Side-chain substitutions in a minibinder for an XRE family regulator

The starting design is an 80-residue minibinder with three helices, set against a largely helical surface of an XRE family transcriptional regulator from Xanthomonadaceae. Its third helix supplies most of the contacts, with the other two touching the target on either side. All structures and effects described here come from computational prediction, and none is measured.

Target sequence: MSPTARPLPMSPETAEALTSMGRAIRDARLARKLRHADLASRAGISVATLKRLERGDPTLAVGRFLEVLTALSPSLLADLVKTVRADPTGDALRRKAMGERSRREDF

Starting design: NNDDLSPENRAKTIAILQEVAQEGREIAKKEKLSPDELAKEMIKIFEKKAKEEQPGLSEERKFEMKIVLEMAAALIVASQ

Computed backbone of the complex, before any changes:
């Protein structure tokens, strides 16, 4: 049992996550009416690499994935990072700074 | 419309997404869901909150936030 020495096997959850993330990238590319060559050129990667990323290939460096997110939209990576960070105090301060709506919890 | 990306509206949308992600993490602690199943639940929560708190959010912006939530769900499941 040497999972750290295995380049291929990973948990089913991780494999499913990579497939789901690759599909999300493909959907975002298609919504923008970009061909593989268009997005690959923007991201500085080959078309073959982009196709592997869209299939969820676990062997790709994470930097490639991040470059593709940035190439799709300037804000997509930042929005994702901000979404997954847990900062309840910062969230409350940002909502207050933007102004408050009338709510039951005003006091 | 193009007001979606104003600093105020962007910050409000991000706050909604963060609430949705926190609810998604709580769901994932209680249930073993695939990334796709968790994403569907989180998107339902997002659509409800957005309708209540940002009813003017464009369909294009909502589609982008769906993409963000699909990726967030995958990260949440992988971290379990």
């Amino acid at each position: 049992m040497s999972p750290t020495a295995r380049p291929l096997p990973m948990s089913p959850e991780t494999a499913e996550a990579l497939t789901s993330m690759g599909r999300a990238i493909r959907d975002a590319r298609l919504a923008r009416k970009l061909r593989h060559a268009d997005l690959a050129s923007r991201a500085g990667i080959s078309v073959a690499t982009l196709k592997r990323l869209e299939r969820g290939d676990p062997t790709l460096a994470v930097g490639r994935f991040l470059e593709v997110l940035t190439a799709l939209s300037p804000s997509l990576l930042a929005d994702l990072v901000k979404t997954v960070r847990a900062d309840p105090t910062g969230d409350a301060l940002r909502r207050k700074a933007m102004g408050e709506r009338s709510r039951r919890e005003d006091f | 419309n193009n007001d979606d990306l104003s600093p105020e509206n962007r910050a409000k949308t991000i706050a909604i997404l963060q609430e949705v992600a926190q609810e998604g993490r709580e769901i994932a602690k209680k249930e073993k869901l695939s990334p796709d199943e968790l994403a569907k639940e989180m998107i339902k929560i997002f659509e409800k909150k957005a309708k209540e708190e940002q009813p003017g959010l464009s369909e294009e912006r909502k589609f982008e936030m769906k993409i963000v939530l699909e990726m967030a769900a995958a990260l949440i499941v992988a971290s379990q």

On the third helix, the binder's Ile67, Val68, Met71, Ala74 and Leu75 rest on mostly nonpolar target residues, while its Arg61 and Glu64 form salt bridges with target Asp79 and Arg32. Each variant is made from the best design so far, called the parent, and substitutions always refer to the binder.

The first variant combines R10Y and M71L. Arg10, on the first helix, pairs with target Asp79 but lies near the like-charged Lys82, while Met71 packs on target Phe65, Leu69 and Leu80. With these substitutions, predicted binding comes out stronger than for the starting design. Tyr10 hydrogen-bonds to both Asp79 and Lys82, and Leu71 meets target Met21, Ala24, Leu69 and Leu80. Relief of charge repulsion, a better nonpolar fit or both could be responsible. This variant becomes the parent.

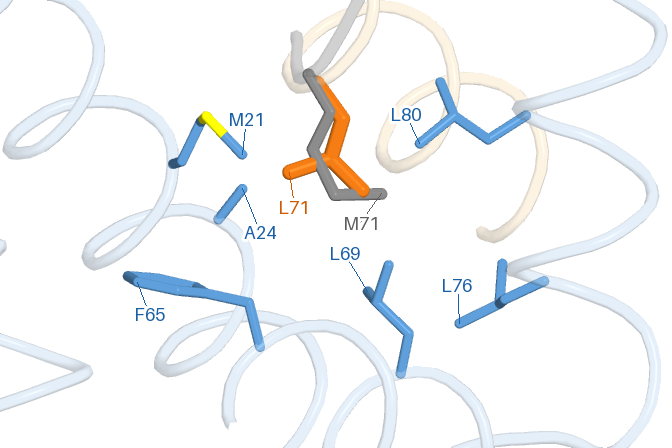
M71L beside target Met21, Phe65, Leu69 and Leu80, with the old side chain gray, the new one orange and target residues blue. The close-ups each come from a single predicted structure, whose polar contacts are dashed; some don't hold up in repeat predictions, and the text doesn't count them.

I67W and V77K alter third-helix residues that rest on target Ala28 and Glu13, respectively. For this pair, the model expects binding to fall sharply. Trp67 hydrogen-bonds to the backbone of target Ala24 and reaches Ile25, Leu69, Leu72 and Leu76, but Lys77 only grazes Glu13, and binder Val68 loses target Thr83. The large ring may gain its contacts by disturbing the neighboring fit.

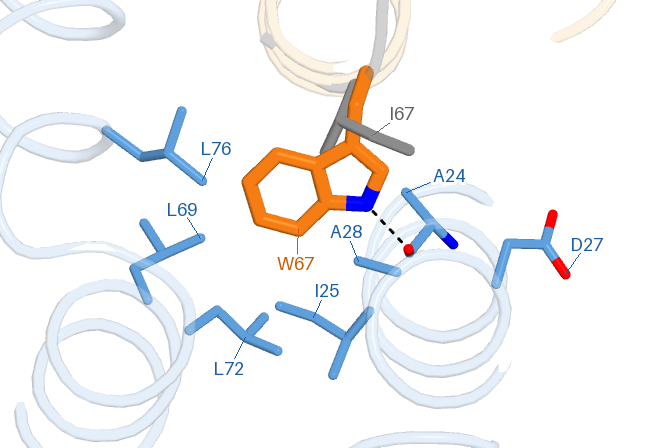
I67W among target Ala24, Ile25, Ala28, Leu72 and Leu76.

L69M changes a third-helix leucine with no steady target contact, and L71I changes the leucine packed around target Met21 and Leu80. In the simulation, the combination appears neutral for binding, so the parent stays. Met69 just brushes target Thr83, while Ile71 keeps Met21, Leu69 and Leu80 and trades Ala24 for Phe65. Another aliphatic side chain of the same size seems to serve at position 71.

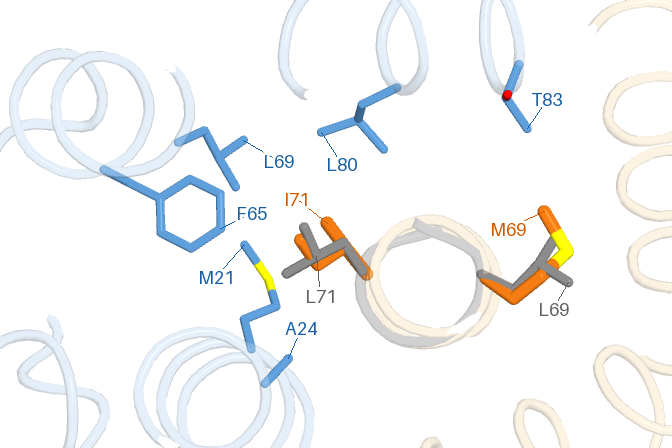
L71I and L69M with target Met21, Phe65, Leu69, Leu80 and Thr83.

I67V shortens the side chain on target Ala28, and L69P again replaces the binder's noncontacting Leu69. Built into the parent, they are predicted to preserve binding, and neither is kept. Val67 touches target Ala24, Ala28 and Leu76, Pro69 has no steady contact, and the salt bridges of binder Arg61 and Glu64 disappear. Proline usually strains a helix, and the contacts do not explain why these changes cost so little.

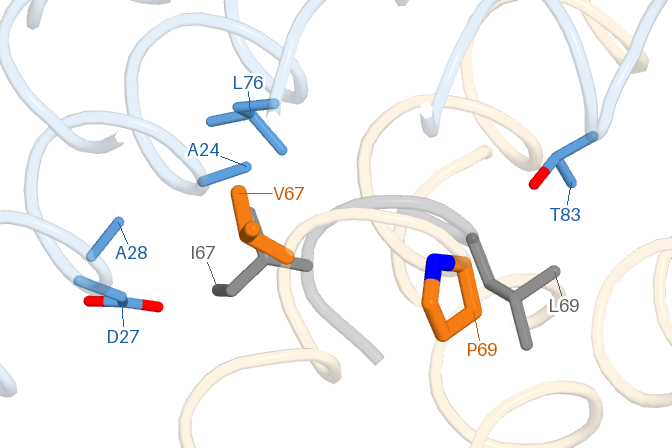
I67V and L69P with target Ala24, Ala28, Leu76 and Thr83.

P35H replaces a second-helix proline lying on target Glu16, Ala17 and Ser20, and L71W replaces the leucine in the nonpolar patch. Introducing both lowers the predicted affinity. His35 adds hydrogen bonds to the backbone of Glu16 and Ala17, while Trp71 bonds to the backbone of target Met21 and reaches Ile25. Tryptophan may be too bulky here, or the helix may start better with proline.

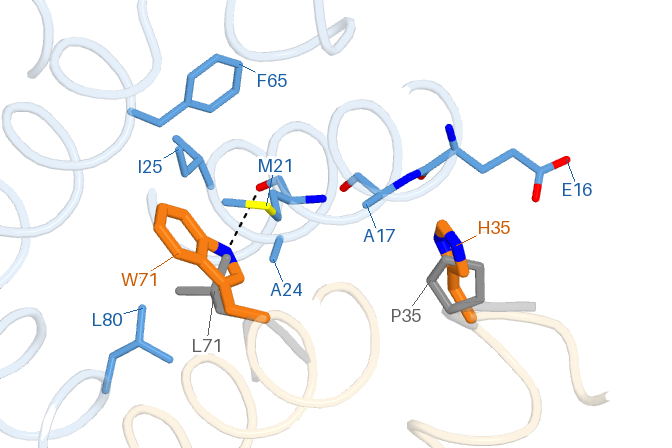
L71W and P35H with target Glu16, Ala17, Met21, Ile25, Phe65 and Leu80.

K32D and E64R reverse the charges of a loop lysine that skims target Glu13 and of the glutamate paired with target Arg32. When they are modeled, the complex is strongly destabilized. Asp32 puts a negative charge near Glu13, Arg64 only brushes target Leu76, and binder Arg61 also loses its salt bridge. Both reversals plausibly work against the target's charge pattern.

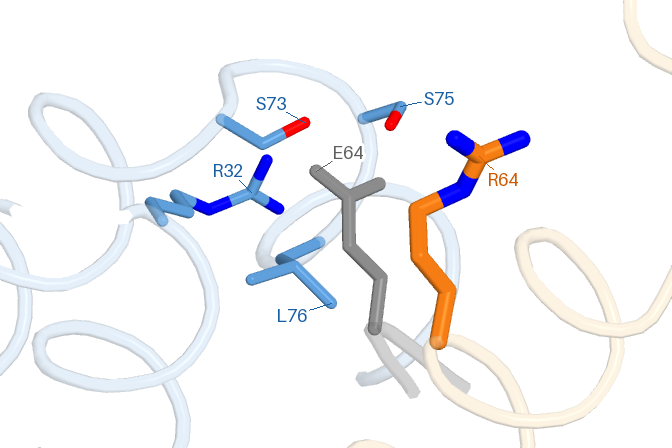
E64R near target Arg32, Ser75 and Leu76.

L17I changes a first-helix leucine packed on target Thr83, and E64K replaces the partner of target Arg32. With them, computed binding comes out far weaker than for the parent. The model cannot place the binder reliably, so there are no new contacts to read. A positive charge facing Arg32 is again a suspect, though the branched Ile17 may contribute.

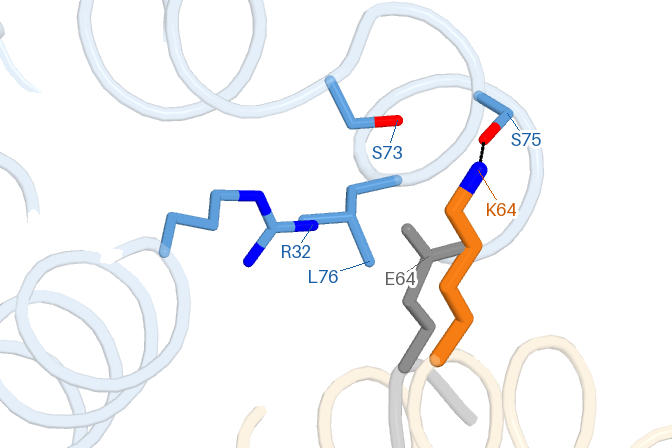
E64K near target Arg32, Ser75 and Leu76.

I14V trims a first-helix residue resting on target Asp79, and L71A trims the leucine against target Met21, Ala24, Leu69 and Leu80. The model expects binding to drop steeply, and the position of the binder becomes uncertain. Alanine probably leaves much of the nonpolar patch uncovered, but its effect cannot be separated from that of Val14.

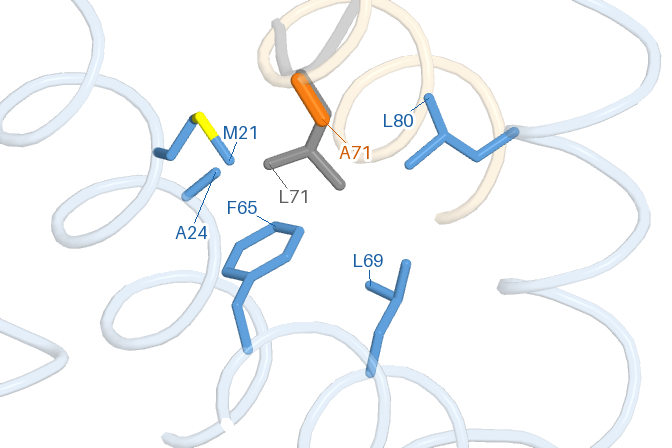
L71A with target Met21, Ala24, Phe65, Leu69 and Leu80.

Y10N removes the tyrosine bonded to target Asp79 and Lys82, while A72F enlarges a third-helix alanine lying just within reach of target Leu80, Thr83 and Val84. In the prediction, the pair appears to compromise binding severely, and no dependable arrangement emerges. Asparagine may be too short to replace the tyrosine, or phenylalanine too large for the space at 72.

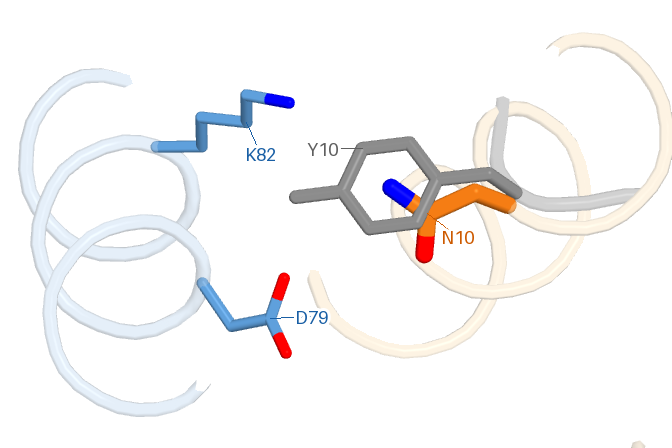
Y10N beside target Asp79 and Lys82.

Q18A replaces a first-helix glutamine that hydrogen-bonds to the backbone of target Lys82 and packs on Thr83, and L71H replaces the leucine next to target Met21 and Leu80. Engineered into the parent, they greatly loosen predicted binding, leaving the docking in doubt. Alanine has no side-chain group to make that hydrogen bond, and polar histidine is probably a poor match for the oily patch.

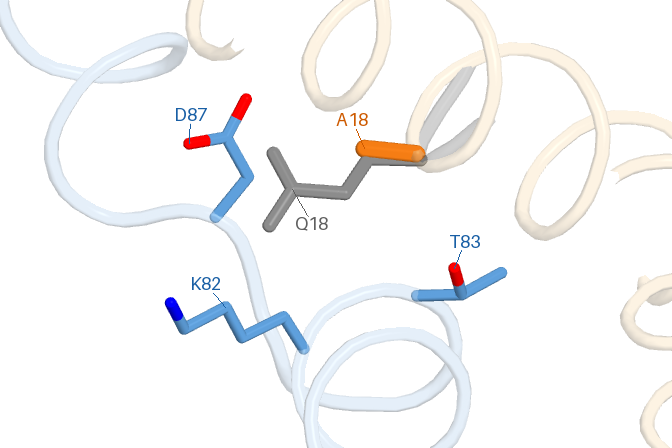
Q18A, laid onto the parent's pose, with target Lys82, Thr83 and Asp87.

A21L alone enlarges a first-helix alanine that scarcely meets target Thr83. Introducing it lowers the predicted affinity a great deal. Leu21 packs on target Thr83 and Val84, while binder Glu64 comes near target Leu76 and the like-charged Asp79. That same shift accompanies the neutral L69M and L71I variant, so the contacts offer no clear explanation. Crowding around the leucine is one possibility.

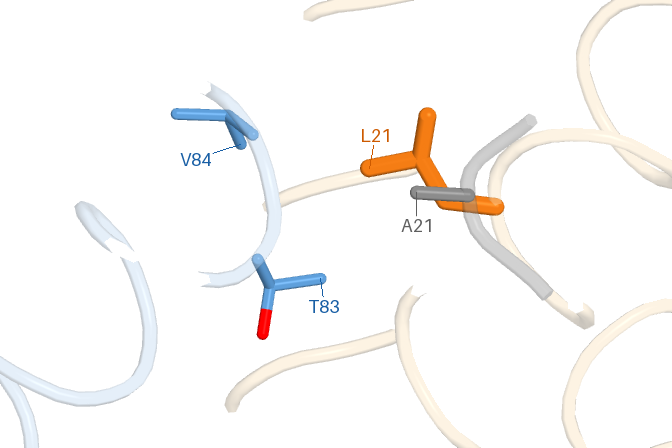
A21L beside target Thr83 and Val84.

E64A removes the carboxylate that pairs with target Arg32. When it is modeled, the complex is destabilized. Ala64 makes only a glancing contact with target Leu76. With no second substitution involved, this is more direct evidence that an acidic side chain is useful here.

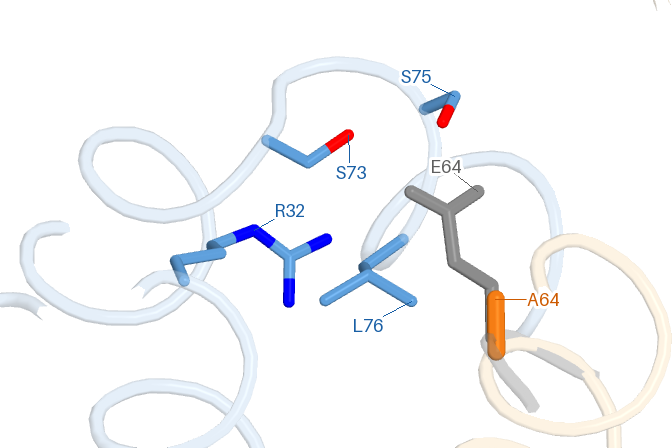
E64A near target Arg32, Ser75 and Leu76.

R61Q replaces the arginine paired with target Asp79, and L71T replaces the leucine covering the nonpolar patch. With both, predicted binding comes out much weaker than for the parent. Gln61 holds no steady contact, and Thr71 touches target Phe65 and Leu80 but gives up Met21, Ala24 and Leu69. The lost salt bridge and the thinner packing may each play a part.

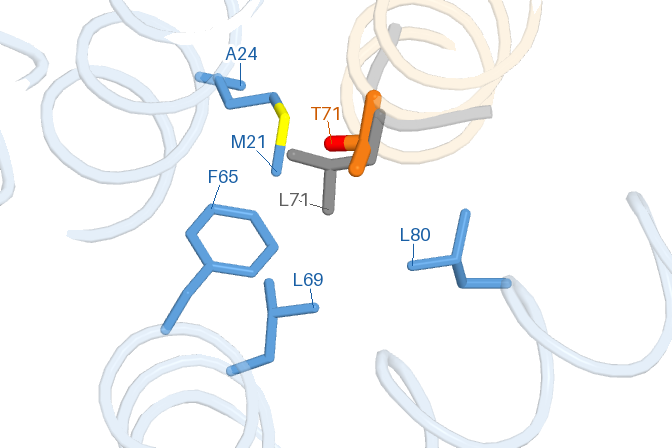
L71T with target Met21, Ala24, Phe65, Leu69 and Leu80.

A28L changes a first-helix alanine with no steady target contact, and I67L changes the isoleucine resting on the target's own Ala28. For this pair, the model expects binding to rise. Binder Leu28 stays clear of the target, Leu67 spreads over target Ala24, Ala28 and Leu76, and binder Glu70 no longer lies near the like-charged target Asp27. Val67 reaches the same residues without a gain, so leucine's shape or better packing within the binder may matter. Both substitutions enter the new parent.

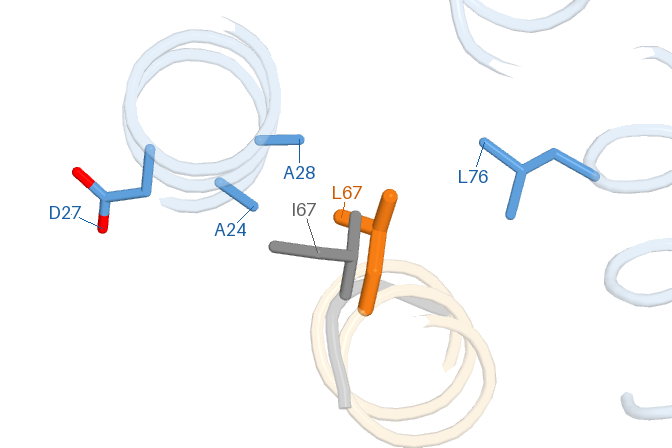
I67L with target Ala24, Asp27, Ala28 and Leu76.

E64D shortens the acidic partner of target Arg32 by one carbon. In the model, it appears to boost binding. Asp64 keeps the salt bridge and packs on target Leu76, which binder Leu67 releases. Elsewhere, binder Arg61 gains a hydrogen bond to target Ser75, Gln18 reaches target Ala86, and Leu71 meets target Phe65. The shorter side chain may let the helix settle more closely while retaining the charge pair. This variant becomes the parent.

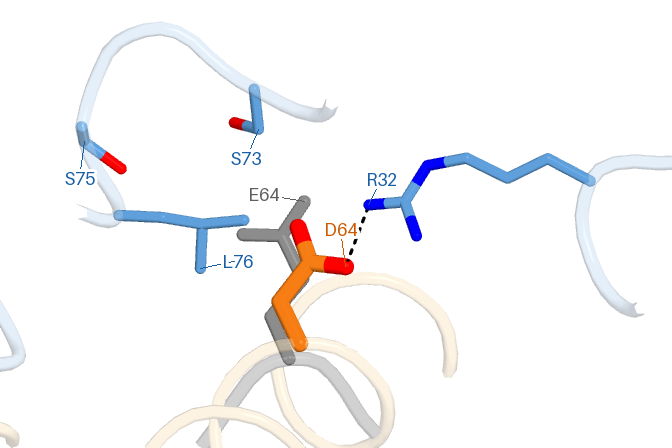
E64D near target Arg32, Ser75 and Leu76.

L5Y, in the binder's opening loop, and T13S, in its first helix, change residues with no steady target contact. Added to the parent, they are predicted to preserve binding and are not carried forward. Ser13 remains out of contact, while Tyr5 packs on and hydrogen-bonds to target Ser75. Binder Arg61 loses its own bond to that serine, so one interaction may simply replace another.

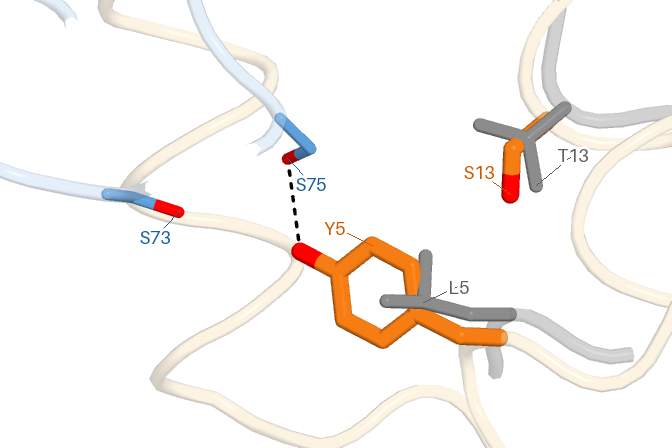
L5Y and T13S with target Ser73 and Ser75.

S34K replaces a loop serine at the edge of target Glu16, and L67W replaces the leucine on target Ala24 and Ala28. Introducing them cuts the predicted affinity sharply. Lys34 forms no salt bridge, and Trp67 again reaches target Ile25, Leu69, Leu72 and Leu76, while binder Arg61, Glu70 and Leu71 each lose a contact. Two poor results with different accompanying substitutions suggest that tryptophan is too large for position 67.

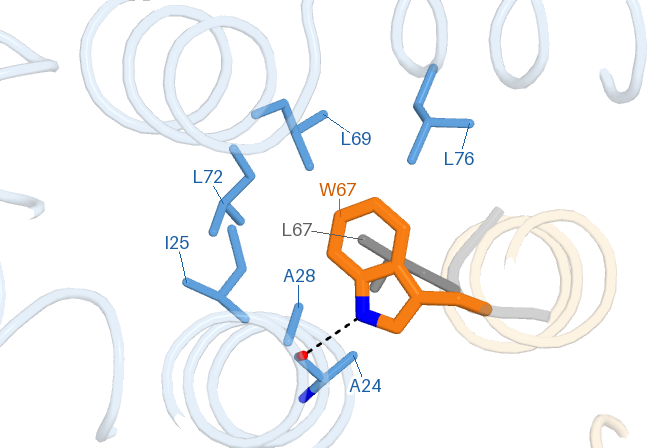
L67W among target Ala24, Ile25, Ala28, Leu72 and Leu76.

N1D changes the noncontacting first residue, and P35E replaces the proline packed on target Glu16 and Ser20. When they are modeled, the complex is markedly destabilized. Asp1 makes no steady contact, and Glu35 hydrogen-bonds to the backbone of target Ala17 but brings its charge close to Glu16. Repulsion may contribute, and since the His35 variant also fares poorly, so may the loss of proline.

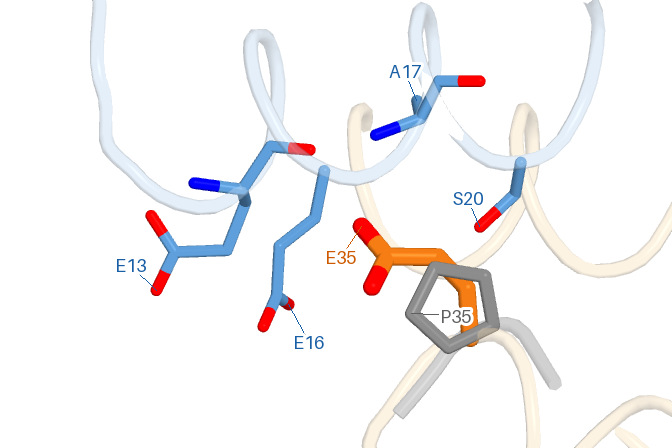
P35E with target Glu13, Glu16, Ala17 and Ser20.

The best design overall carries R10Y, A28L, E64D, I67L and M71L. It is predicted to bind far better than the starting design, with a confidently modeled interface.

Final design: NNDDLSPENYAKTIAILQEVAQEGREILKKEKLSPDELAKEMIKIFEKKAKEEQPGLSEERKFDMKLVLELAAALIVASQ

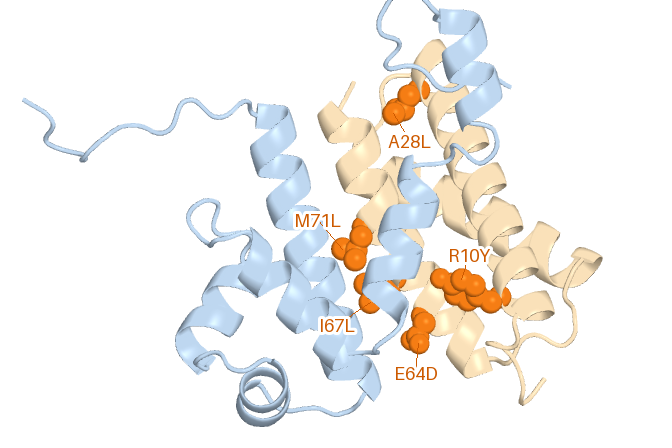
The whole final complex, with the target pale blue, the binder pale orange and side chains that differ from the start as orange spheres.

Against this target, the predictions favor a third helix with medium-sized aliphatic side chains at its center: leucine or isoleucine at 71, facing target Met21, Phe65, Leu69 and Leu80, and leucine at 67, over target Ala24 and Ala28. Binder Val68, Ala74 and Leu75 complete that surface. The best-supported polar preference is an acid at 64, preferably aspartate, opposite target Arg32. Paired substitutions give less certain support to Tyr10 and Arg61 facing target Asp79, to Gln18 on the backbone of target Lys82, and to Pro35 against target Glu16.

The predictions disfavor leucine in place of the binder's Ala21 and removal of the acid at 64. Variants with tryptophan at 67 or 71, small or polar residues at 71, or like charges facing target Arg32, Glu13 or Glu16 also fare poorly, although each includes a second substitution. Extra contacts alone do not ensure better predicted binding, which seems to depend more on matching side-chain size and charge to the site.